Nanobody design against a Leeuwenhoekiella response regulator receiver protein

The site on this target, a response regulator receiver domain-containing protein from Leeuwenhoekiella, posed a mixed chemical problem. A binder had to cover aromatic and aliphatic side chains on helices while accommodating nearby positive charges and the polar groups of a short strand. All structures and binding effects described here were computed, and none was measured.

Target sequence: MAEDYILSIEDNNTDIALMNRIFQKNIPHYGIKHISDGQEAVAFLESEAFRLQQPKLVLLDIKVPRLNGLQILKKFRKIEAYLGIPVVMMSSSDRKDEIIKAYKLGANSFIEKPRNYPELSKALPALINYWIVYNK

Starting nanobody: QVQLVESGGALVQPGGSLRLSCAASGFTLKYVQMRWYRQAPGKEREWVAGMIIPHGLTSYEDSVKGRFTISRDDARNTVYLQMNSLKPEDTAVYYCNVKLGREYWGQGTQVTVSS

Backbone model:
Amino acid sequence: MAEDYILSIEDNNTDIALMNRIFQKNIPHYGIKHISDGQEAVAFLESEAFRLQQPKLVLLDIKVPRLNGLQILKKFRKIEAYLGIPVVMMSSSDRKDEIIKAYKLGANSFIEKPRNYPELSKALPALINYWIVYNK
Amino acid sequence: QVQLVESGGALVQPGGSLRLSCAASGFTLKYVQMRWYRQAPGKEREWVAGMIIPHGLTSYEDSVKGRFTISRDDARNTVYLQMNSLKPEDTAVYYCNVKLGREYWGQGTQVTVSS
């Protein structure tokens, strides 16, 4: 049986490792798939594999190689079949222009990355549960 | 069940003020953007104001800047639109809106600005 999963588009290995640990300990009912390159992310979002098994939510870091997160978001939101999939932008900064642009491009939320593991352990499950509860 | 319920619409004289409320249920005002739209008779629905909730960032359509203010009360799970210096061209049904995967709308509340 296919497992429900969260798609993480993030190239920071420390954040990836922390997310993996949090999923194992605090979010055991959802898988997490990481893609660390913006062009690979777009290729996956356009693939048959994605069409057949869509994530419950996309966590999208703004800083990603080759195509940044805002560029990925813009491309993703042009695919009408996937408009219902929540996208949460993640950034190490809270610049107002990036926040405004993310929402204009169709982000459901924009969150400054928590600074440490205890904060991430609390924030990530709460955020995932919020968006999964409201995404049918 | 997600619901948005607008209230506070009324008949007012030009130059008057109103405060509209949008009570949200079935979700909390936490990570979302809340928006106000309006629709005048015979026209398309148009965006008026928005608030990006976690960041408190507000934005307004040009014709309402300086006259309208969007705010929120987290304890009541409610967003407000304070409308000052009302003009006849502000006459419309005002709608509250949120996108939670799906897009949700309230039923609207009528604002009429007339002598």
């Amino acid at each position: 049986m296919a497992e429900d999963y969260i798609l993480s588009i993030e190239d920071n290995n420390t954040d990836i490792a922390l997310m993996n640990r949090i999923f194992q300990k605090n979010i055991p009912h959802y898988g997490i798939k990481h893609i660390s390159d913006g062009q690979e992310a777009v290729a996956f979002l356009e693939s048959e594999a994605f069409r057949l098994q869509q994530p419950k939510l996309v966590l999208l870091d703004i800083k990603v190689p080759r195509l940044n997160g805002l560029q990925i978001l813009k491309k993703f939101r042009k695919i009408e079949a996937y408009l219902g999939i929540p996208v949460v932008m993640m950034s190490s900064s809270d610049r107002k222009d990036e926040i405004i642009k993310a929402y204009k491009l169709g982000a459901n939320s924009f969150i400054e990355k928590p600074r440490n593991y205890p904060e991430l352990s609390k924030a990530l499950p709460a955020l995932i549960n919020y968006w999964i509860v409201y995404n049918k | 069940q997600v619901q948005l319920v607008e209230s506070g619409g009324a008949l007012v004289q030009p130059g008057g003020s109103l405060r509209l409320s949008c009570a949200a249920s079935g979700f909390t005002l936490k990570y979302v953007q809340m928006r106000w739209y309006r629709q005048a008779p015979g026209k398309e629905r148009e965006w008026v104001a928005g608030m990006i909730i976690p960041h408190g960032l507000t934005s307004y359509e040009d014709s309402v800047k300086g006259r309208f203010t969007i705010s929120r009360d987290d304890a009541r799970n409610t967003v407000y639109l304070q409308m000052n210096s009302l003009k006849p061209e502000d006459t419309a049904v005002y709608y509250c809106n949120v996108k939670l995967g799906r897009e949700y709308w309230g039923q609207g509340t009528q604002v009429t600005v007339s002598s």

Residues are numbered sequentially along each chain, without an antibody scheme. In the starting model, the binder's CDR1 lay against target L127, Y130, W131 and Y134, and CDR2 covered target K96, I99, I100, Y103 and F110. CDR3 reached target W131 and approached R77. Each design was compared with its parent, the best design up to that point.

Applied together to the starting binder, G26R, Y31R, V32L and P54A were predicted to be highly detrimental to binding. Binder Y31 had rested against target I111, L127, Y130 and W131, with V32 sharing the last two, while binder G26 and P54 only grazed the surface. The variant could not be placed reliably. Putting a charge into that hydrophobic patch was a plausible cause, though no mutation was isolated.

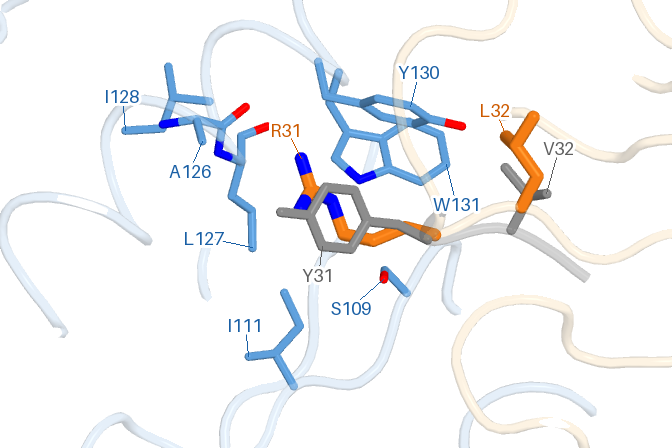
Y31R and V32L, laid onto the parent's pose near target I111, L127, Y130 and W131, with old side chains gray, new ones orange and target residues blue. Dashes in these pictures mark polar contacts in a single prediction; only those that persist from model to model count as bonds in the text.

With S59Y, the binder appeared in the model to bind more tightly. The small CDR2 serine had made no lasting contact, whereas tyrosine reached target I100 and K104. Its ring probably helped by covering the isoleucine and the hydrocarbon part of the lysine. Binder K99 also gained a hydrogen bond to the backbone of target L83. S59Y was carried forward.

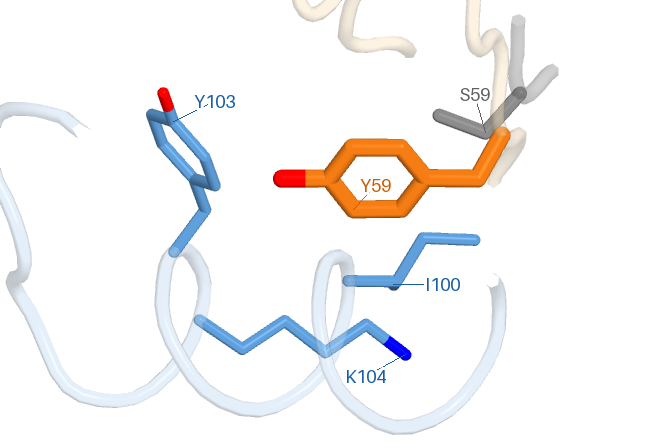
S59Y beside target I100, Y103 and K104.

The Q33E variant had much lower predicted affinity than the parent. Both glutamine and glutamate lay against target Y103 from CDR1, but binder I52 lost its contact with target I99. Since the two side chains are nearly the same shape, the cost may have come from partly burying a negative charge. Glutamine stayed.

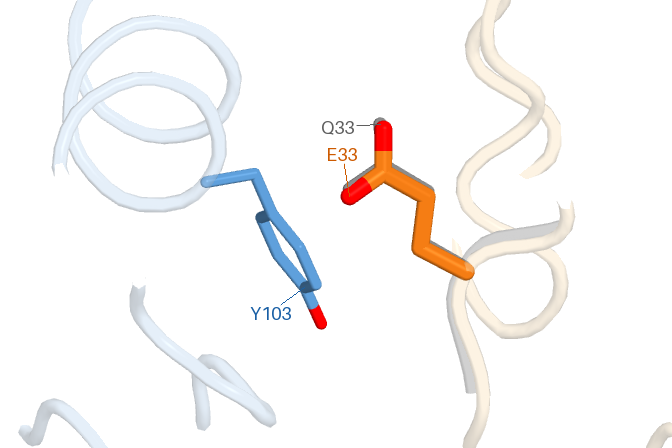
Q33E next to target Y103.

L57I was predicted to benefit binding, and this design became the parent. In CDR2, leucine had touched target K96 and I99; isoleucine kept both and added I100. Moving the branch closer to the backbone apparently gave a better fit against this helix without any added bulk.

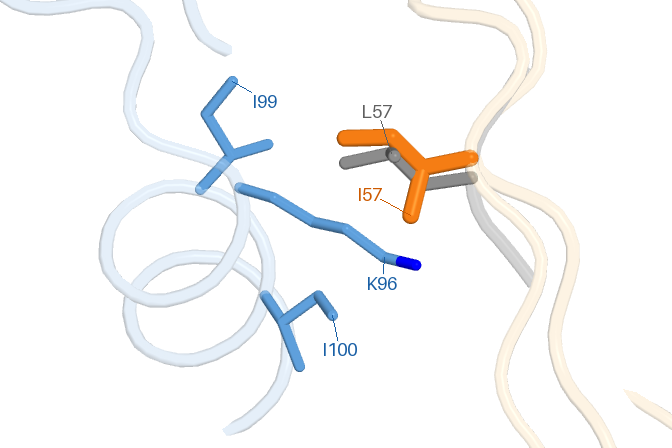
L57I with target K96, I99 and I100.

With Q33L, the binder was expected to bind far less tightly, and the mutation was dropped. Leucine still met target Y103, binder K30 picked up target Y130, and the backbone of binder G101 formed a hydrogen bond to target N135. These contacts did not explain the loss. Alongside Q33E, the result suggested a need for a side chain both polar and uncharged.

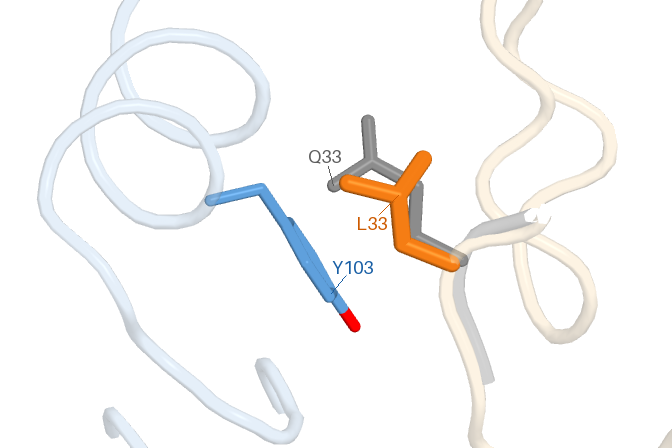
Q33L beside target Y103.

For F27D, computed affinity fell far below the parent's. The CDR1 phenylalanine had only brushed target Y130 and Y134. Aspartate sat against Y134, while binder L100 exchanged its contact with target Y134 for one with Y130. An aromatic residue here often supports the CDR1 loop itself, so its removal may have disturbed the loop's shape. F27 was retained.

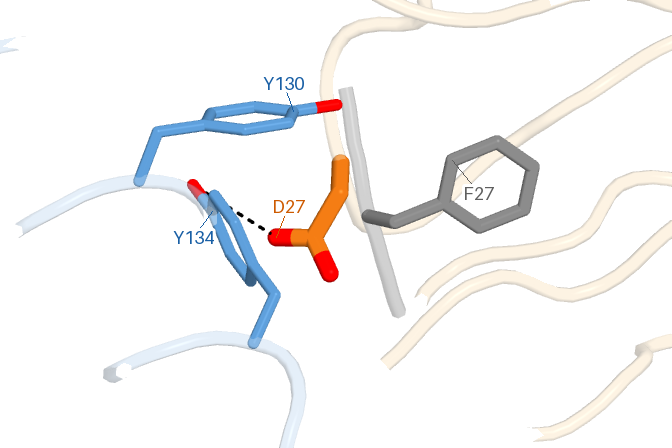
F27D near target Y130 and Y134.

Applied to the same parent, I52W was predicted to harm binding severely and was set aside. The CDR2 isoleucine had nestled among target I99, I100 and Y103, and with tryptophan no dependable binding arrangement emerged. The indole was probably too large for a space that isoleucine already filled.

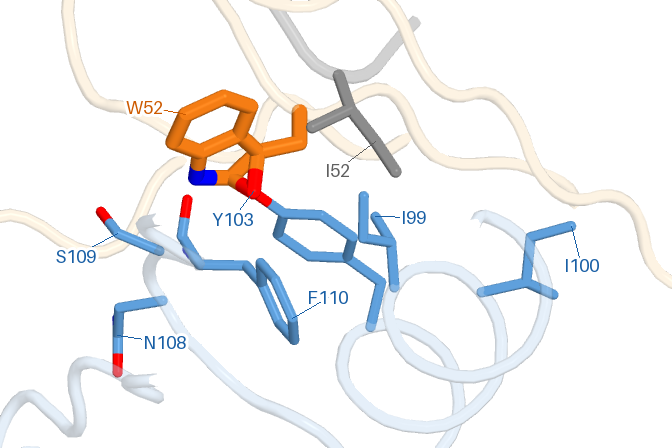
I52W among target I99, I100, Y103 and F110.

With G26Y, the modelled binder appeared to hold the target less tightly, so glycine remained. Either residue made only glancing contact with target Y134, leaving the result unexplained by contacts. Glycine may have allowed a backbone conformation at the start of CDR1 that tyrosine adopted less easily.

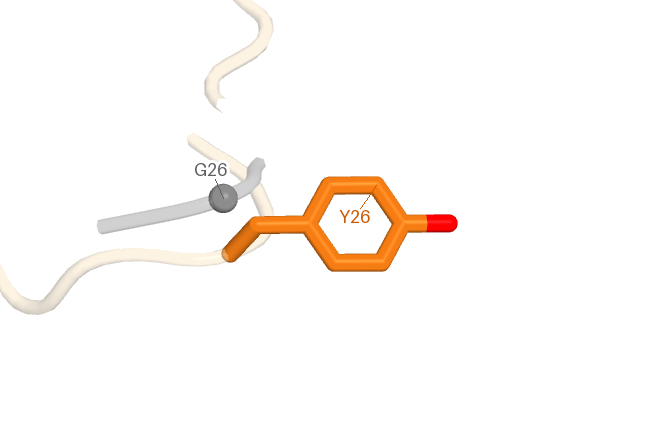
G26Y, with no target residue close enough to be drawn.

The design combining K30S, I57L, Y59S and K99R had far lower predicted affinity and was discarded. Its position on the target was uncertain. In the parent, binder I57 and Y59 had both engaged target I100, binder K30 had no stable partner, and binder K99 sat near the like charge of target R77. Undoing both earlier gains while keeping that charge probably contributed, but the effects could not be separated.

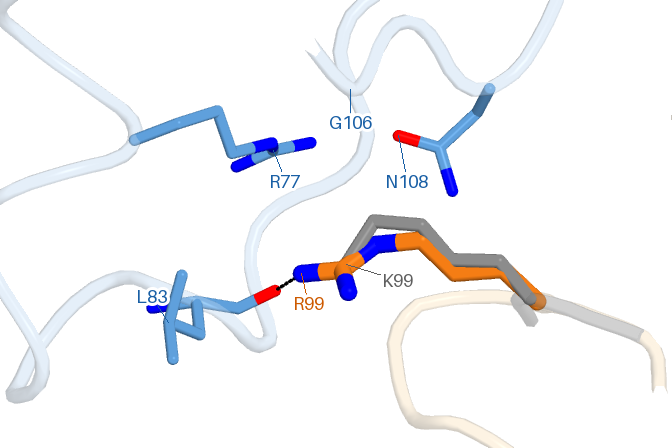
K99R near target R77, L83, G106 and N108.

Together, K30W, P54L, K99Y and G101W were predicted to improve binding, and all four were carried forward. In CDR3, Y99 replaced the positive charge near target R77 with a ring that lay against R77 and G106, and it hydrogen-bonded to the backbone of target L83. Where glycine had barely reached the surface, binder W101 contacted target P86, W131, Y134 and N135 and hydrogen-bonded to the W131 backbone. Binder L100 gained a backbone hydrogen bond to target N108 and lost contact with target Y134. Binder W30 only skimmed target Y130, and L54 traded proline's light touch on target Y103 for equally light ones on F110 and I111. Relief of charge repulsion was a reasonable explanation, although no single mutation could be credited.

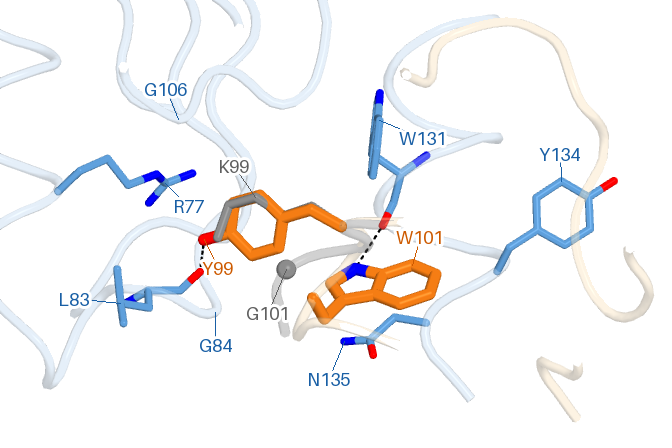
G101W and K99Y with target R77, L83, G106, W131, Y134 and N135.

With Q33V, the new parent was predicted to bind much less tightly, and glutamine was again kept. Valine preserved the contact with target Y103, as glutamate and leucine had. Touching that ring was evidently not enough. The neutral amide may have satisfied a polar environment or supported the binder's loops, but the contacts revealed no such role.

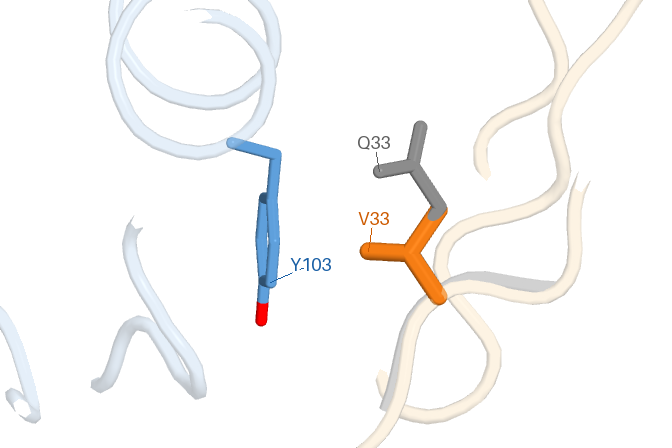
Q33V alongside target Y103.

Computed affinity for the design with Y31Q, I52V, I57V and Y99V was far lower than for the parent, which stayed in place. Binder Q31 formed hydrogen bonds to target Y103, S109 and W131 but gave up tyrosine's contact with L127. Binder V52 lost target I100, and V57 lost target I99. Binder V99 merely grazed target N108 and W131, without tyrosine's packing or hydrogen bond. Shrinking several side chains at once seemed to cost more than was recovered through the polar bonds and a new contact between binder W30 and target A126.

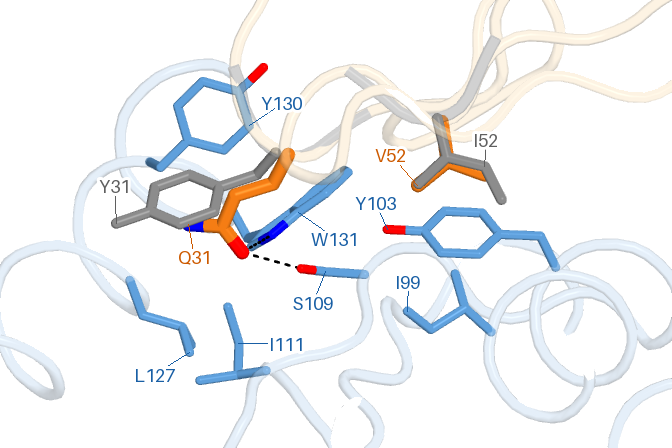
Y31Q and I52V with target I99, Y103, S109, L127, Y130 and W131.

The pair I57L and Y99M was predicted to be detrimental and was not adopted. Leucine lost target I100, consistent with the earlier comparison at binder position 57. Methionine only brushed target L83, N108 and W131, giving up the contacts with R77 and G106 and the hydrogen bond to L83. Removing the charge at binder position 99 may therefore have been only part of tyrosine's value, though I57L alone could have explained the decline.

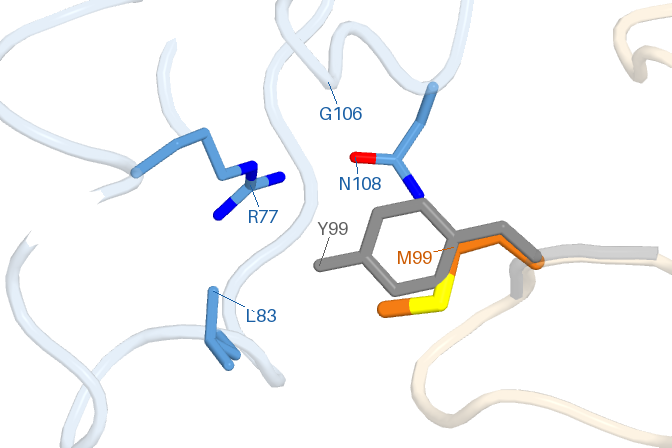
Y99M near target R77, L83, G106 and N108.

With Y31I and W101D, the binder appeared to bind more tightly in the prediction, and both mutations entered the parent. Binder I31 kept the backbone hydrogen bond to target S109 and the contacts with L127, Y130 and W131, and added packing against S109 and I111. Neighboring binder W30 settled onto target A126 and L127. Binder D101 surrendered tryptophan's broad contacts and hydrogen bond, and only lightly touched target L83 and G84. A closer CDR1 fit may have outweighed that loss, or aspartate may have suited the nearby positive charge. Either way, the tryptophan was dispensable in this combination.

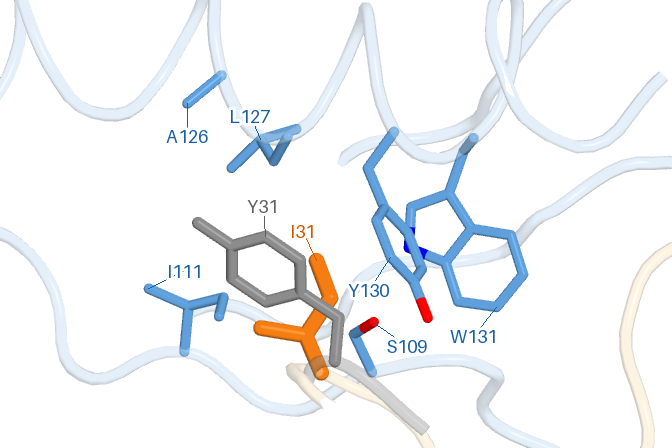
Y31I among target S109, I111, A126, L127, Y130 and W131.

The I52V variant had lower predicted affinity than the parent, so isoleucine stayed. Valine kept target I99 and Y103 but no longer reached I100, and binder H55 lost its hydrogen bond to the backbone of target F110. Taken with I52W, this suggested a closely sized space, which valine underfilled and tryptophan overfilled.

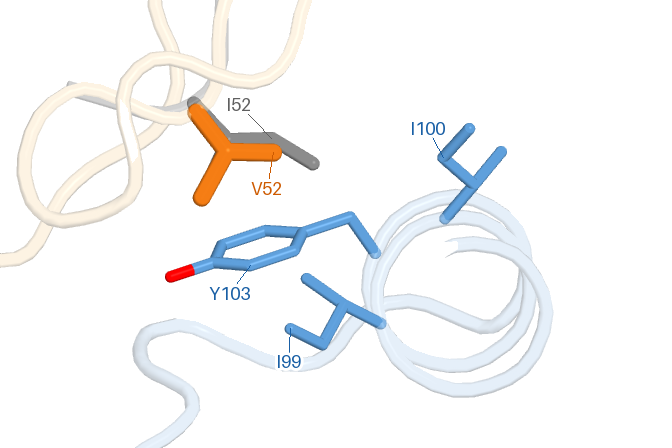
I52V beside target I99, I100 and Y103.

Applied together, Y99F and L100V were predicted to be very damaging to binding and were rejected. In the parent, binder Y99 hydrogen-bonded to target R77 and the L83 backbone, while binder L100 lay against target W131 and bonded through its backbone to target N108. The variant gave no trustworthy model of the complex. Phenylalanine lacks the hydroxyl for those side-chain bonds and valine has less reach than leucine, so either or both could have been responsible.

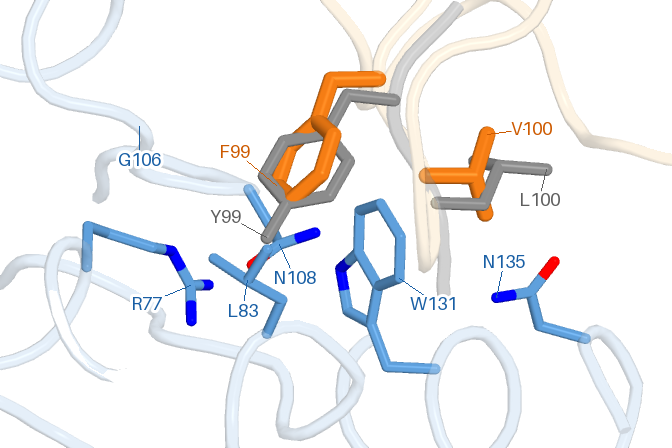
Y99F and L100V with target R77, L83, G106, N108 and W131.

The best design overall was the one produced by Y31I and W101D. Relative to the start, it carried K30W, Y31I, P54L, L57I, S59Y, K99Y and G101D. It was predicted to bind far better than the starting nanobody, and its interface was modelled with confidence.

Final sequence: QVQLVESGGALVQPGGSLRLSCAASGFTLWIVQMRWYRQAPGKEREWVAGMIILHGITYYEDSVKGRFTISRDDARNTVYLQMNSLKPEDTAVYYCNVYLDREYWGQGTQVTVSS

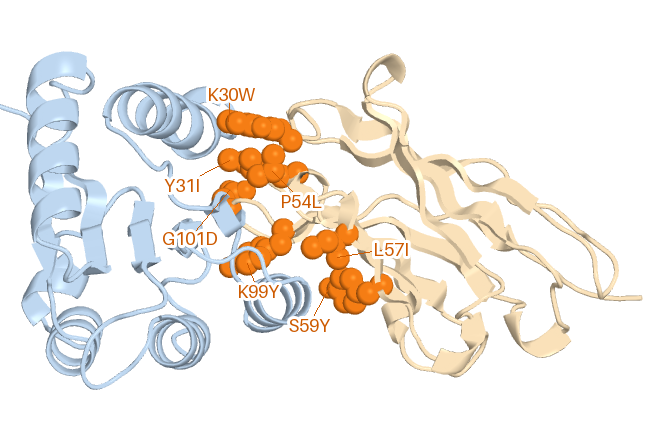
The whole final complex, with the target pale blue, the binder pale orange and side chains that differ from the start shown as orange spheres.

The predictions favored closely fitted hydrophobic side chains over the target's helices, supported by hydrogen bonds to its strand and loops. In CDR1, that meant W30, I31 and V32 covering the patch around target L127, Y130 and W131, with backbone bonds from binder T28 to target Y130 and from binder I31 to target S109. Binder position 33 favored glutamine against target Y103 over every replacement tried. In CDR2, isoleucines at 52 and 57 and tyrosine at 59 converged on target I100, while H55 bonded to the backbone of target F110. In CDR3, the favored arrangement placed L100 on target W131 and a neutral, hydrogen-bonding tyrosine at 99 beside target R77, although neither position was varied alone.

The predictions argued against enlarging or shortening binder I52, and against G26Y and F27D, even though the original residues at those two positions scarcely touched the target. With less certainty, because the mutations came in groups, they also argued against arginine or glutamine at binder position 31, and against a positive charge or the loss of tyrosine's hydroxyl at position 99.